Student: How can a binder suit a site where aromatic and aliphatic side chains lie among charges of both signs? The target is a bacterial NIPSNAP family protein, and the binder is a nanobody, numbered sequentially along its chain.

Target: MTMLCIIRYEIDPFQRDAFKHYAEQWGRIIPRCGGHLVGYFLPWQGTNYVGWGLIALESLSAYETYQERLRQDPDAQKNFAFAHEKRFISKEERNFVEVVDGTFDIPAMKP

Starting binder: QVQLQESGGGLVQAGGSLRLSCAAAGRTSGLNSMGWFRQAPGKEREFVGTMNEGSGFTYYADSVKGRFIISRDNAKNTVYLQMNSLKPEDTAVYYCAASRRYYLKEEDVAYWGQGTQVTVSS

Co-folded model of the target and the binder:
């Protein structure tokens, strides 16, 4: 079963570039910690303050292993501290969903 | 509504350790951050450290980095503050705090505990 962790961010629209930098760091860090990063997404049309991060995993146990590696990664710790110092995220919601077979084709999931 | 209950405070000698607990009851599903503040006599309440509820990442005040560790037991809805290498200047009332916001800022705290006294003797 493939599952997806969908993170909805409410961000300070005046700090969009700070959130972009934050997401770029995750682009390098998440894969080396075992996460299958689908992508980070900035607001474009609709809201000016909602961003998204999507990570695919094989299971909840794979997610827990990935999270532990992430928490121990020095650059991940620095990226979290950067967000805390700049305060561009006001709220984060994490949702875990099951992927319907045959509807998900993300290059990061291919070896 | 959320009720926070601290425990584990007490008297300890300098260099010692103490673990505080904060049990959360009620509708906790909307919380984004939990953590700790402290207030020494005659001083303003100050930030100690926080844990993001979604990711488990922690962030600490400079004065406690490397000595204090925040952890969580999800099954018990309990956040802990492990305080090591305690100094007399750590003497304070310690408050558990929870916020619906990503960062644990005093002005954004939605729920406060009653506080637990920690006294560090020389």
């Amino acid at each position: 079963m493939t599952m997806l962790c969908i993170i909805r961010y409410e961000i300070d629209p005046f700090q969009r570039d700070a959130f972009k930098h934050y997401a770029e760091q995750w682009g390098r860090i998440i894969p080396r910690c075992g996460g299958h990063l689908v992508g980070y997404f900035l607001p474009w049309q609709g809201t000016n303050y909602v961003g998204w991060g999507l990570i695919a995993l094989e299971s909840l146990s794979a997610y827990e292993t990935y999270q532990e590696r992430l928490r121990q990664d020095p650059d991940a710790q620095k990226n979290f501290a950067f967000a805390h110092e700049k305060r561009f995220i006001s709220k984060e919601e994490r949702n875990f969903v099951e992927v319907v077979d045959g509807t998900f084709d993300i290059p990061a999931m291919k070896p | 509504q959320v009720q926070l209950q601290e425990s584990g405070g007490g008297l300890v000698q300098a260099g010692g350790s103490l673990r505080l607990s904060c049990a959360a009851a009620g509708r906790t599903s909307g919380l984004n951050s939990m953590g700790w503040f402290r207030q020494a006599p005659g001083k303003e309440r100050e930030f100690v450290g926080t844990m993001n509820e979604g990711s488990g990442f922690t962030y600490y005040a400079d004065s406690v980095k490397g000595r204090f560790i925040i952890s969580r037991d999800n099954a018990k809805n309990t956040v802990y503050l492990q305080m090591n290498s305690l100094k007399p200047e750590d003497t304070a009332v310690y408050y558990c705090a929870a916020s619906r916001r990503y960062y644990l800022k005093e002005e954004d705290v939605a729920y406060w505990g009653q506080g637990t006294q920690v006294t560090v003797s020389s």

Tutor: It has to cover greasy surface without leaving buried charges unpaired. The structures here are computed, and every verdict on binding is a prediction from a modelled interface, not a measurement. Each mutant is compared with the template, the best design so far.

Student: What happens with N to K at position 32 in the binder's CDR1, plus Y to N at position 59 in CDR2?

Tutor: The starting binder cannot be placed reliably on the target, so its contacts are unknown. Predicted binding is reduced, and the mutant's placement is uncertain too.

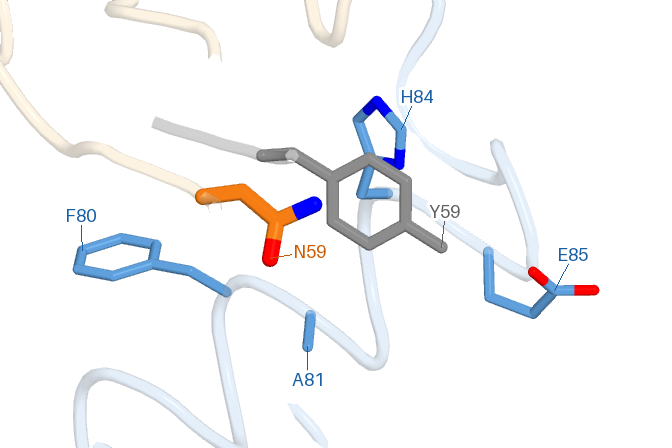
Y to N at position 59 is shown with target F80, A81, H84 and E85, with the old side chain gray, the new one orange and target residues blue. The close-ups each come from a single predicted structure, whose polar contacts are dashed; only those that persist from model to model count as bonds in the text.

Student: And Y to K at position 103, in CDR3?

Tutor: This reduces predicted binding. Neither residue has dependable contacts to explain why.

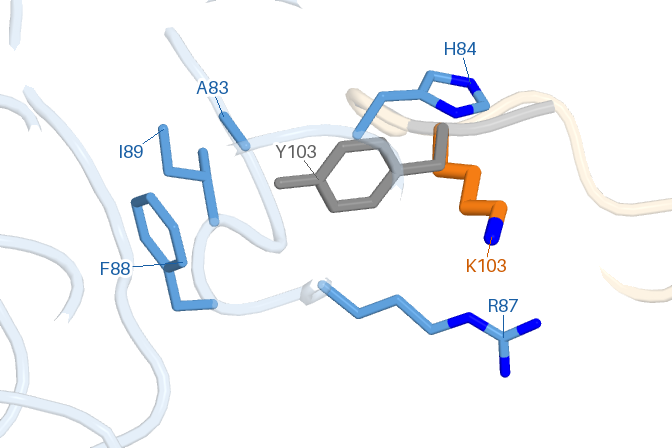
Y to K at position 103 is shown with target H84, R87 and I89.

Student: What about Y to K at position 59 with Y to F at position 103?

Tutor: Predicted binding is reduced. The complex remains unsettled, and neither change can be blamed alone.

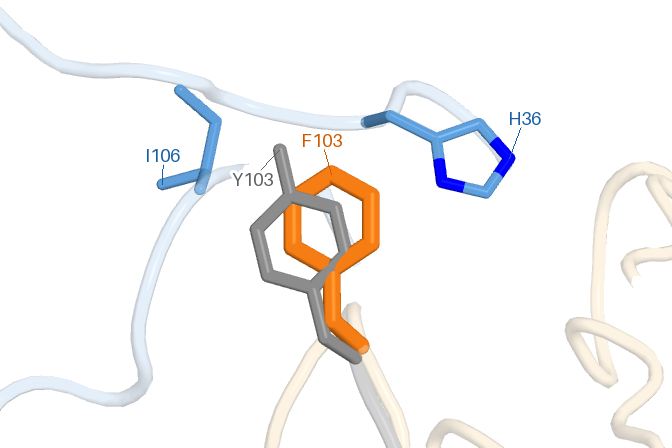
Y to F at position 103 appears with target H36 and I106, the old binder overlaid on the new pose.

Student: Y to R at position 103, with L to F at position 104?

Tutor: Together these CDR3 changes reduce predicted binding, with no trustworthy interface to interpret.

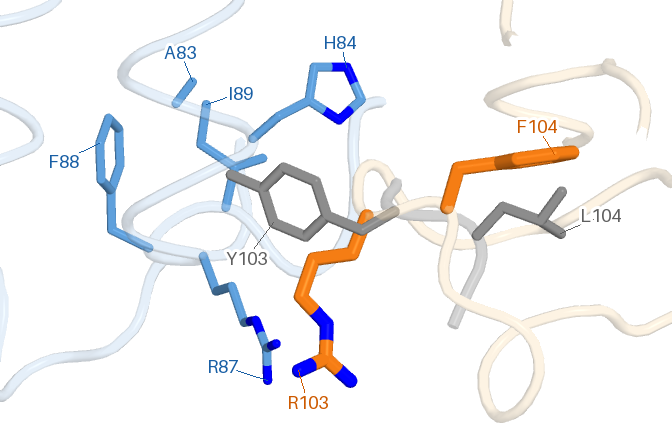
Y to R at position 103 and L to F at position 104 appear with target H84 and R87.

Student: In CDR2, how do F to V at position 57 and T to V at position 58 fare?

Tutor: With two valines, predicted binding is reduced. Where they sit on the target is unresolved.

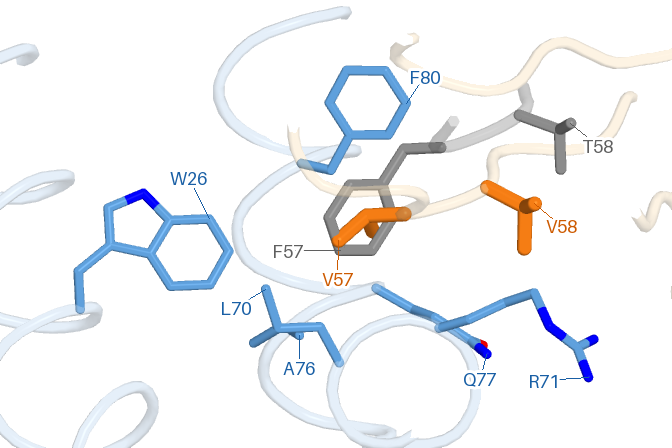
F to V at position 57 and T to V at position 58 appear with target W26, L70 and F80.

Student: And T to I at position 58 with Y to W at position 103?

Tutor: The bulkier pair also reduces predicted binding, for reasons the uncertain structure cannot supply.

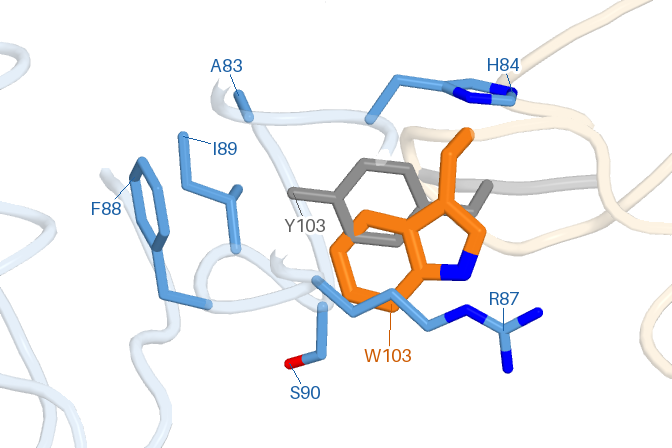
Y to W at position 103 is shown with target H84, R87 and I89.

Student: What follows from G to S at position 54 and S to R at position 55?

Tutor: Predicted binding is reduced for this CDR2 mutant, which still lacks a definite orientation.

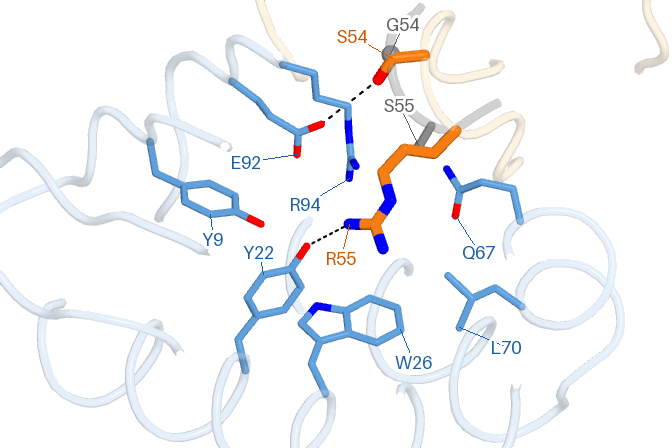
G to S at position 54 and S to R at position 55 appear with target L70, E92 and R94.

Student: G to E at position 54, with R to S at position 101 in CDR3?

Tutor: Predicted binding is essentially unchanged, so the template stays. With placement still doubtful, the changes could be neutral or could offset each other.

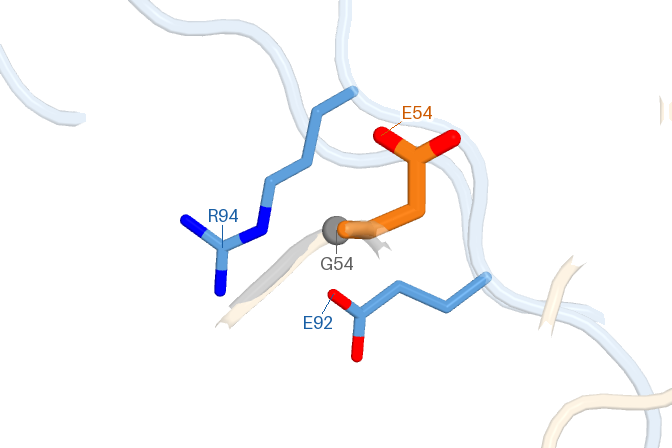
G to E at position 54 is shown with target E92 and R94.

Student: And G to Q at position 54 alone?

Tutor: That reduces predicted binding. Glycine's flexibility may matter, but no reliable contacts support the idea.

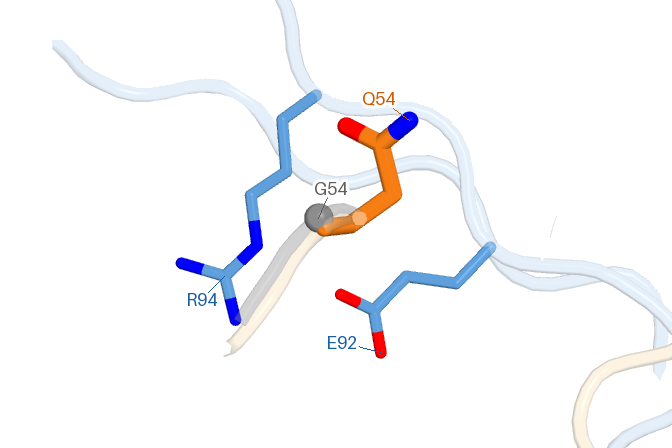
G to Q at position 54 is shown with target E92 and R94.

Student: What about S to E at position 55?

Tutor: The serine's partners are unknown. Predicted binding is greatly improved, and this mutant becomes the template. The binder now has a credible placement, with E55 resting against target L70 and forming a salt bridge with target R94. Charge pairing plausibly helps settle CDR2, which would also fit the earlier reduction with arginine here, although that mutant carries a second change.

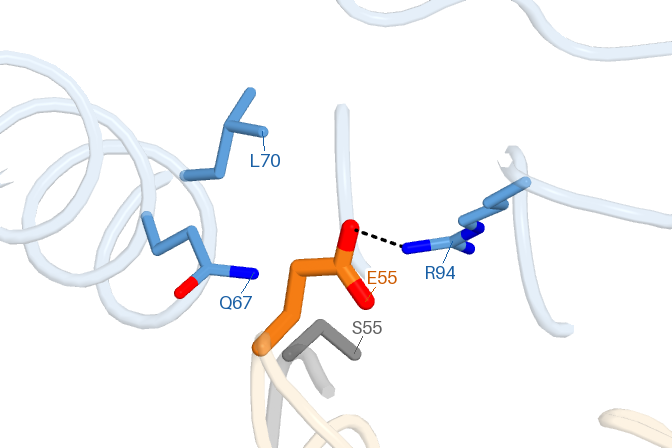
S to E at position 55 appears with target Q67, L70 and R94, the old binder overlaid on the new pose.

Student: On that template, what does Y to D at position 103 do?

Tutor: Y103 hydrogen bonds to target Y22 and E92 and lies against F80, A83, H84 and I89. Replacing it improves predicted binding, and the change is kept. D103 touches target H84 and forms a salt bridge with R87. Elsewhere, binder N32 gains a hydrogen bond to the backbone of target E92. Binder E55 bonds through its backbone to target R71, but leaves L70 and nears the like charge of E92, while binder F57 and T58 lose target Q77. Pairing with R87 may be the advantage, since the K, F, R and W tried here cannot offer it, though those come from the starting template.

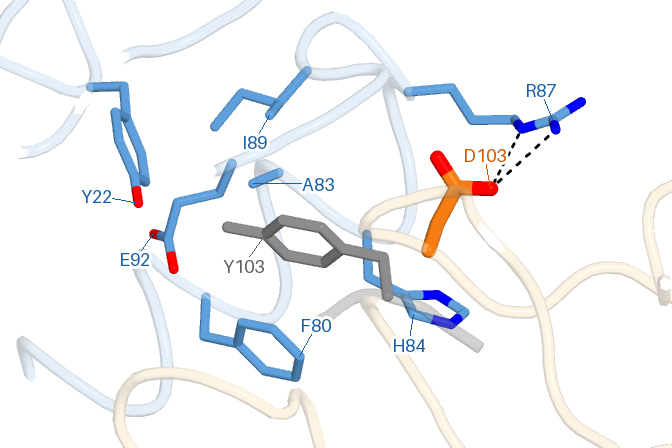
Y to D at position 103 is shown with target Y22, H84, R87 and E92.

Student: How about F to L at position 57 with Y to F at position 102?

Tutor: F57 contacts target W26, L70, R71, A76 and F80. Y102 touches target F80, A83, I89 and E92, hydrogen bonds to Y22, and pairs backbone to backbone with S90. Predicted binding is improved, so both changes enter the template. L57 keeps those neighbours except L70, and F102 loses only the Y22 bond. Binder F47, T50 and E55 gain contact with target H84, F80 and L70, respectively. Trimmer nonpolar side chains may let the surfaces fit more closely, but the credit cannot be divided.

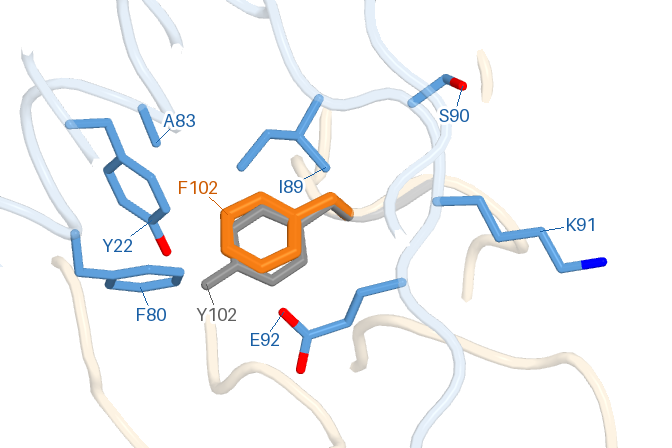
Y to F at position 102 is shown with target Y22, F80, I89 and S90.

Student: And L to W at position 57 with Y to T at position 59?

Tutor: L57 sits among target W26, R71, A76 and F80. Y59 lies along target F80, A81, H84 and E85, hydrogen bonding to E85. Here predicted binding is greatly reduced. W57 reaches L70 but loses A76, and T59 loses E85. Binder T50 gains target H84, while binder E55 and F102 part from target L70 and A83, respectively. Tryptophan may be too bulky for this spot, though the shorter threonine could contribute.

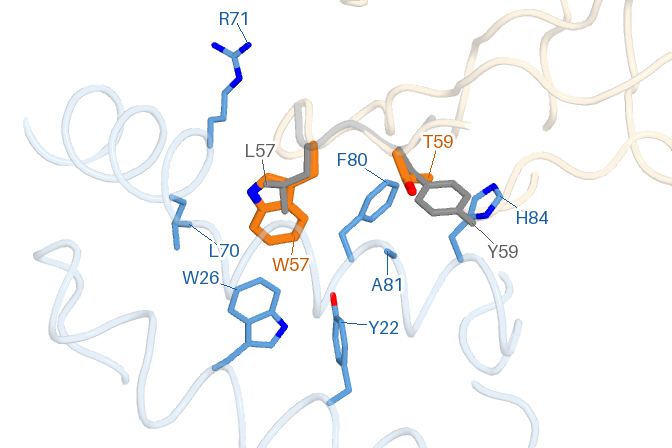
L to W at position 57 and Y to T at position 59 appear with target W26, L70, F80 and H84.

Student: What comes of R to D at position 101?

Tutor: R101 touches target S90 and sits near the like charge of R87. Reversing its charge greatly reduces predicted binding. D101 forms a salt bridge with target K91, but the S90 contact goes, and binder K105 now has its charge near target R87. Binder F47, T50 and L57 also lose target H84, F80 and R71, respectively. The new ion pair apparently fails to repay the looser packing.

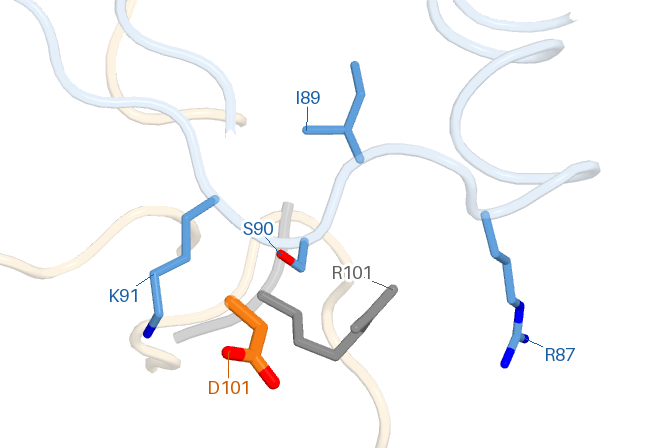
R to D at position 101 is shown with target R87, S90 and K91.

Student: And Y to L at position 59?

Tutor: Y59 covers the target helix at F80, A81 and H84 and bonds to E85. Predicted binding is about unchanged, and the template keeps tyrosine. L59 retains the helix contacts except E85, and binder F47 loses target H84. The E85 bond thus seems dispensable, so its loss alone probably does not explain the W57 and T59 mutant.

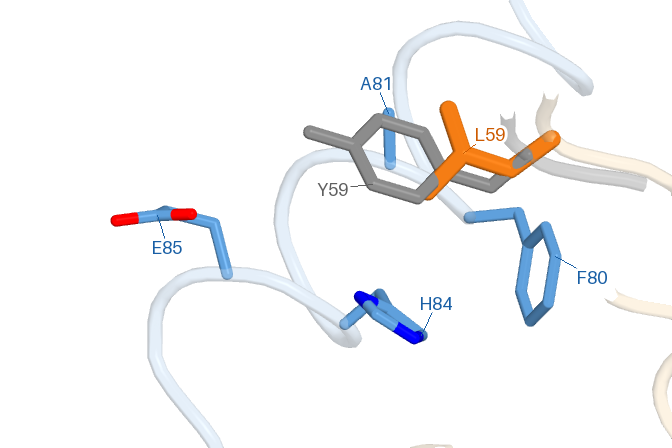
Y to L at position 59 is shown with target F80, A81, H84 and E85.

Student: What about E to S at position 55 with K to R at position 105, in CDR3?

Tutor: E55 touches target L70, pairs with R94, lies near the like charge of E92 and bonds through its backbone to R71. K105 leans on target H84 and R87. The pair improves predicted binding and is carried forward. S55 keeps only the R71 bond. R105 hydrogen bonds to target H84 and its backbone, and still touches R87 despite their like charges. Binder N52 gains a hydrogen bond to target E92, while binder F47 loses target H84. Arginine's bonds, relief of repulsion near E92, or both may be responsible. The R94 salt bridge perhaps matters less once other contacts hold the binder in place.

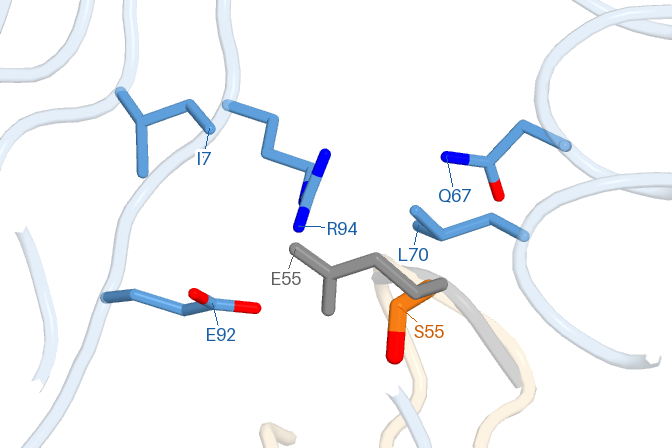
E to S at position 55 is shown with target L70, E92 and R94.

Student: Which design is best overall?

Tutor: The one just described: QVQLQESGGGLVQAGGSLRLSCAAAGRTSGLNSMGWFRQAPGKEREFVGTMNEGSGLTYYADSVKGRFIISRDNAKNTVYLQMNSLKPEDTAVYYCAASRRFDLREEDVAYWGQGTQVTVSS

Its modelled interface is confident, and predicted binding is greatly improved over the start. It carries F to L at position 57, Y to F at position 102, Y to D at position 103 and K to R at position 105, with position 55 back to serine.

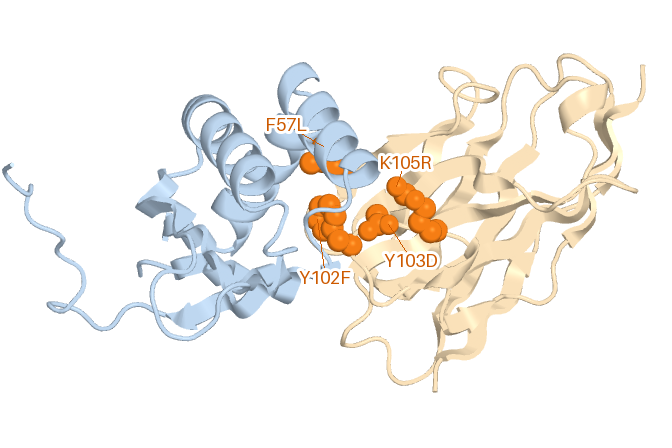
The final complex shows the target pale blue and the binder pale orange, with side chains that differ from the start as orange spheres.

Student: So what does this target want from a binder?

Tutor: The predictions favor nonpolar cover around target F80, edged with polar partners. In CDR2, that means leucine at 57 against target W26, L70 and F80, and tyrosine or leucine at 59 along the helix. In CDR3, they favor phenylalanine at 102 against target F80 and I89, with its backbone bonded to S90, and arginine at 105 bonding to target H84. The choices at 57, 102 and 105 are supported only by paired changes.

Aspartate at 103 is favored on its own evidence, and joins binder D108 in pairing with target R87. Binder N32 and N52 supply hydrogen bonds to target E92. Glutamate at 55 helps the starting binder, but serine serves in the developed interface.

The predictions argue against aspartate at 101, tryptophan at 57 combined with threonine at 59, and positive charge at 103. They favor a new salt bridge when the surrounding interface can accommodate it.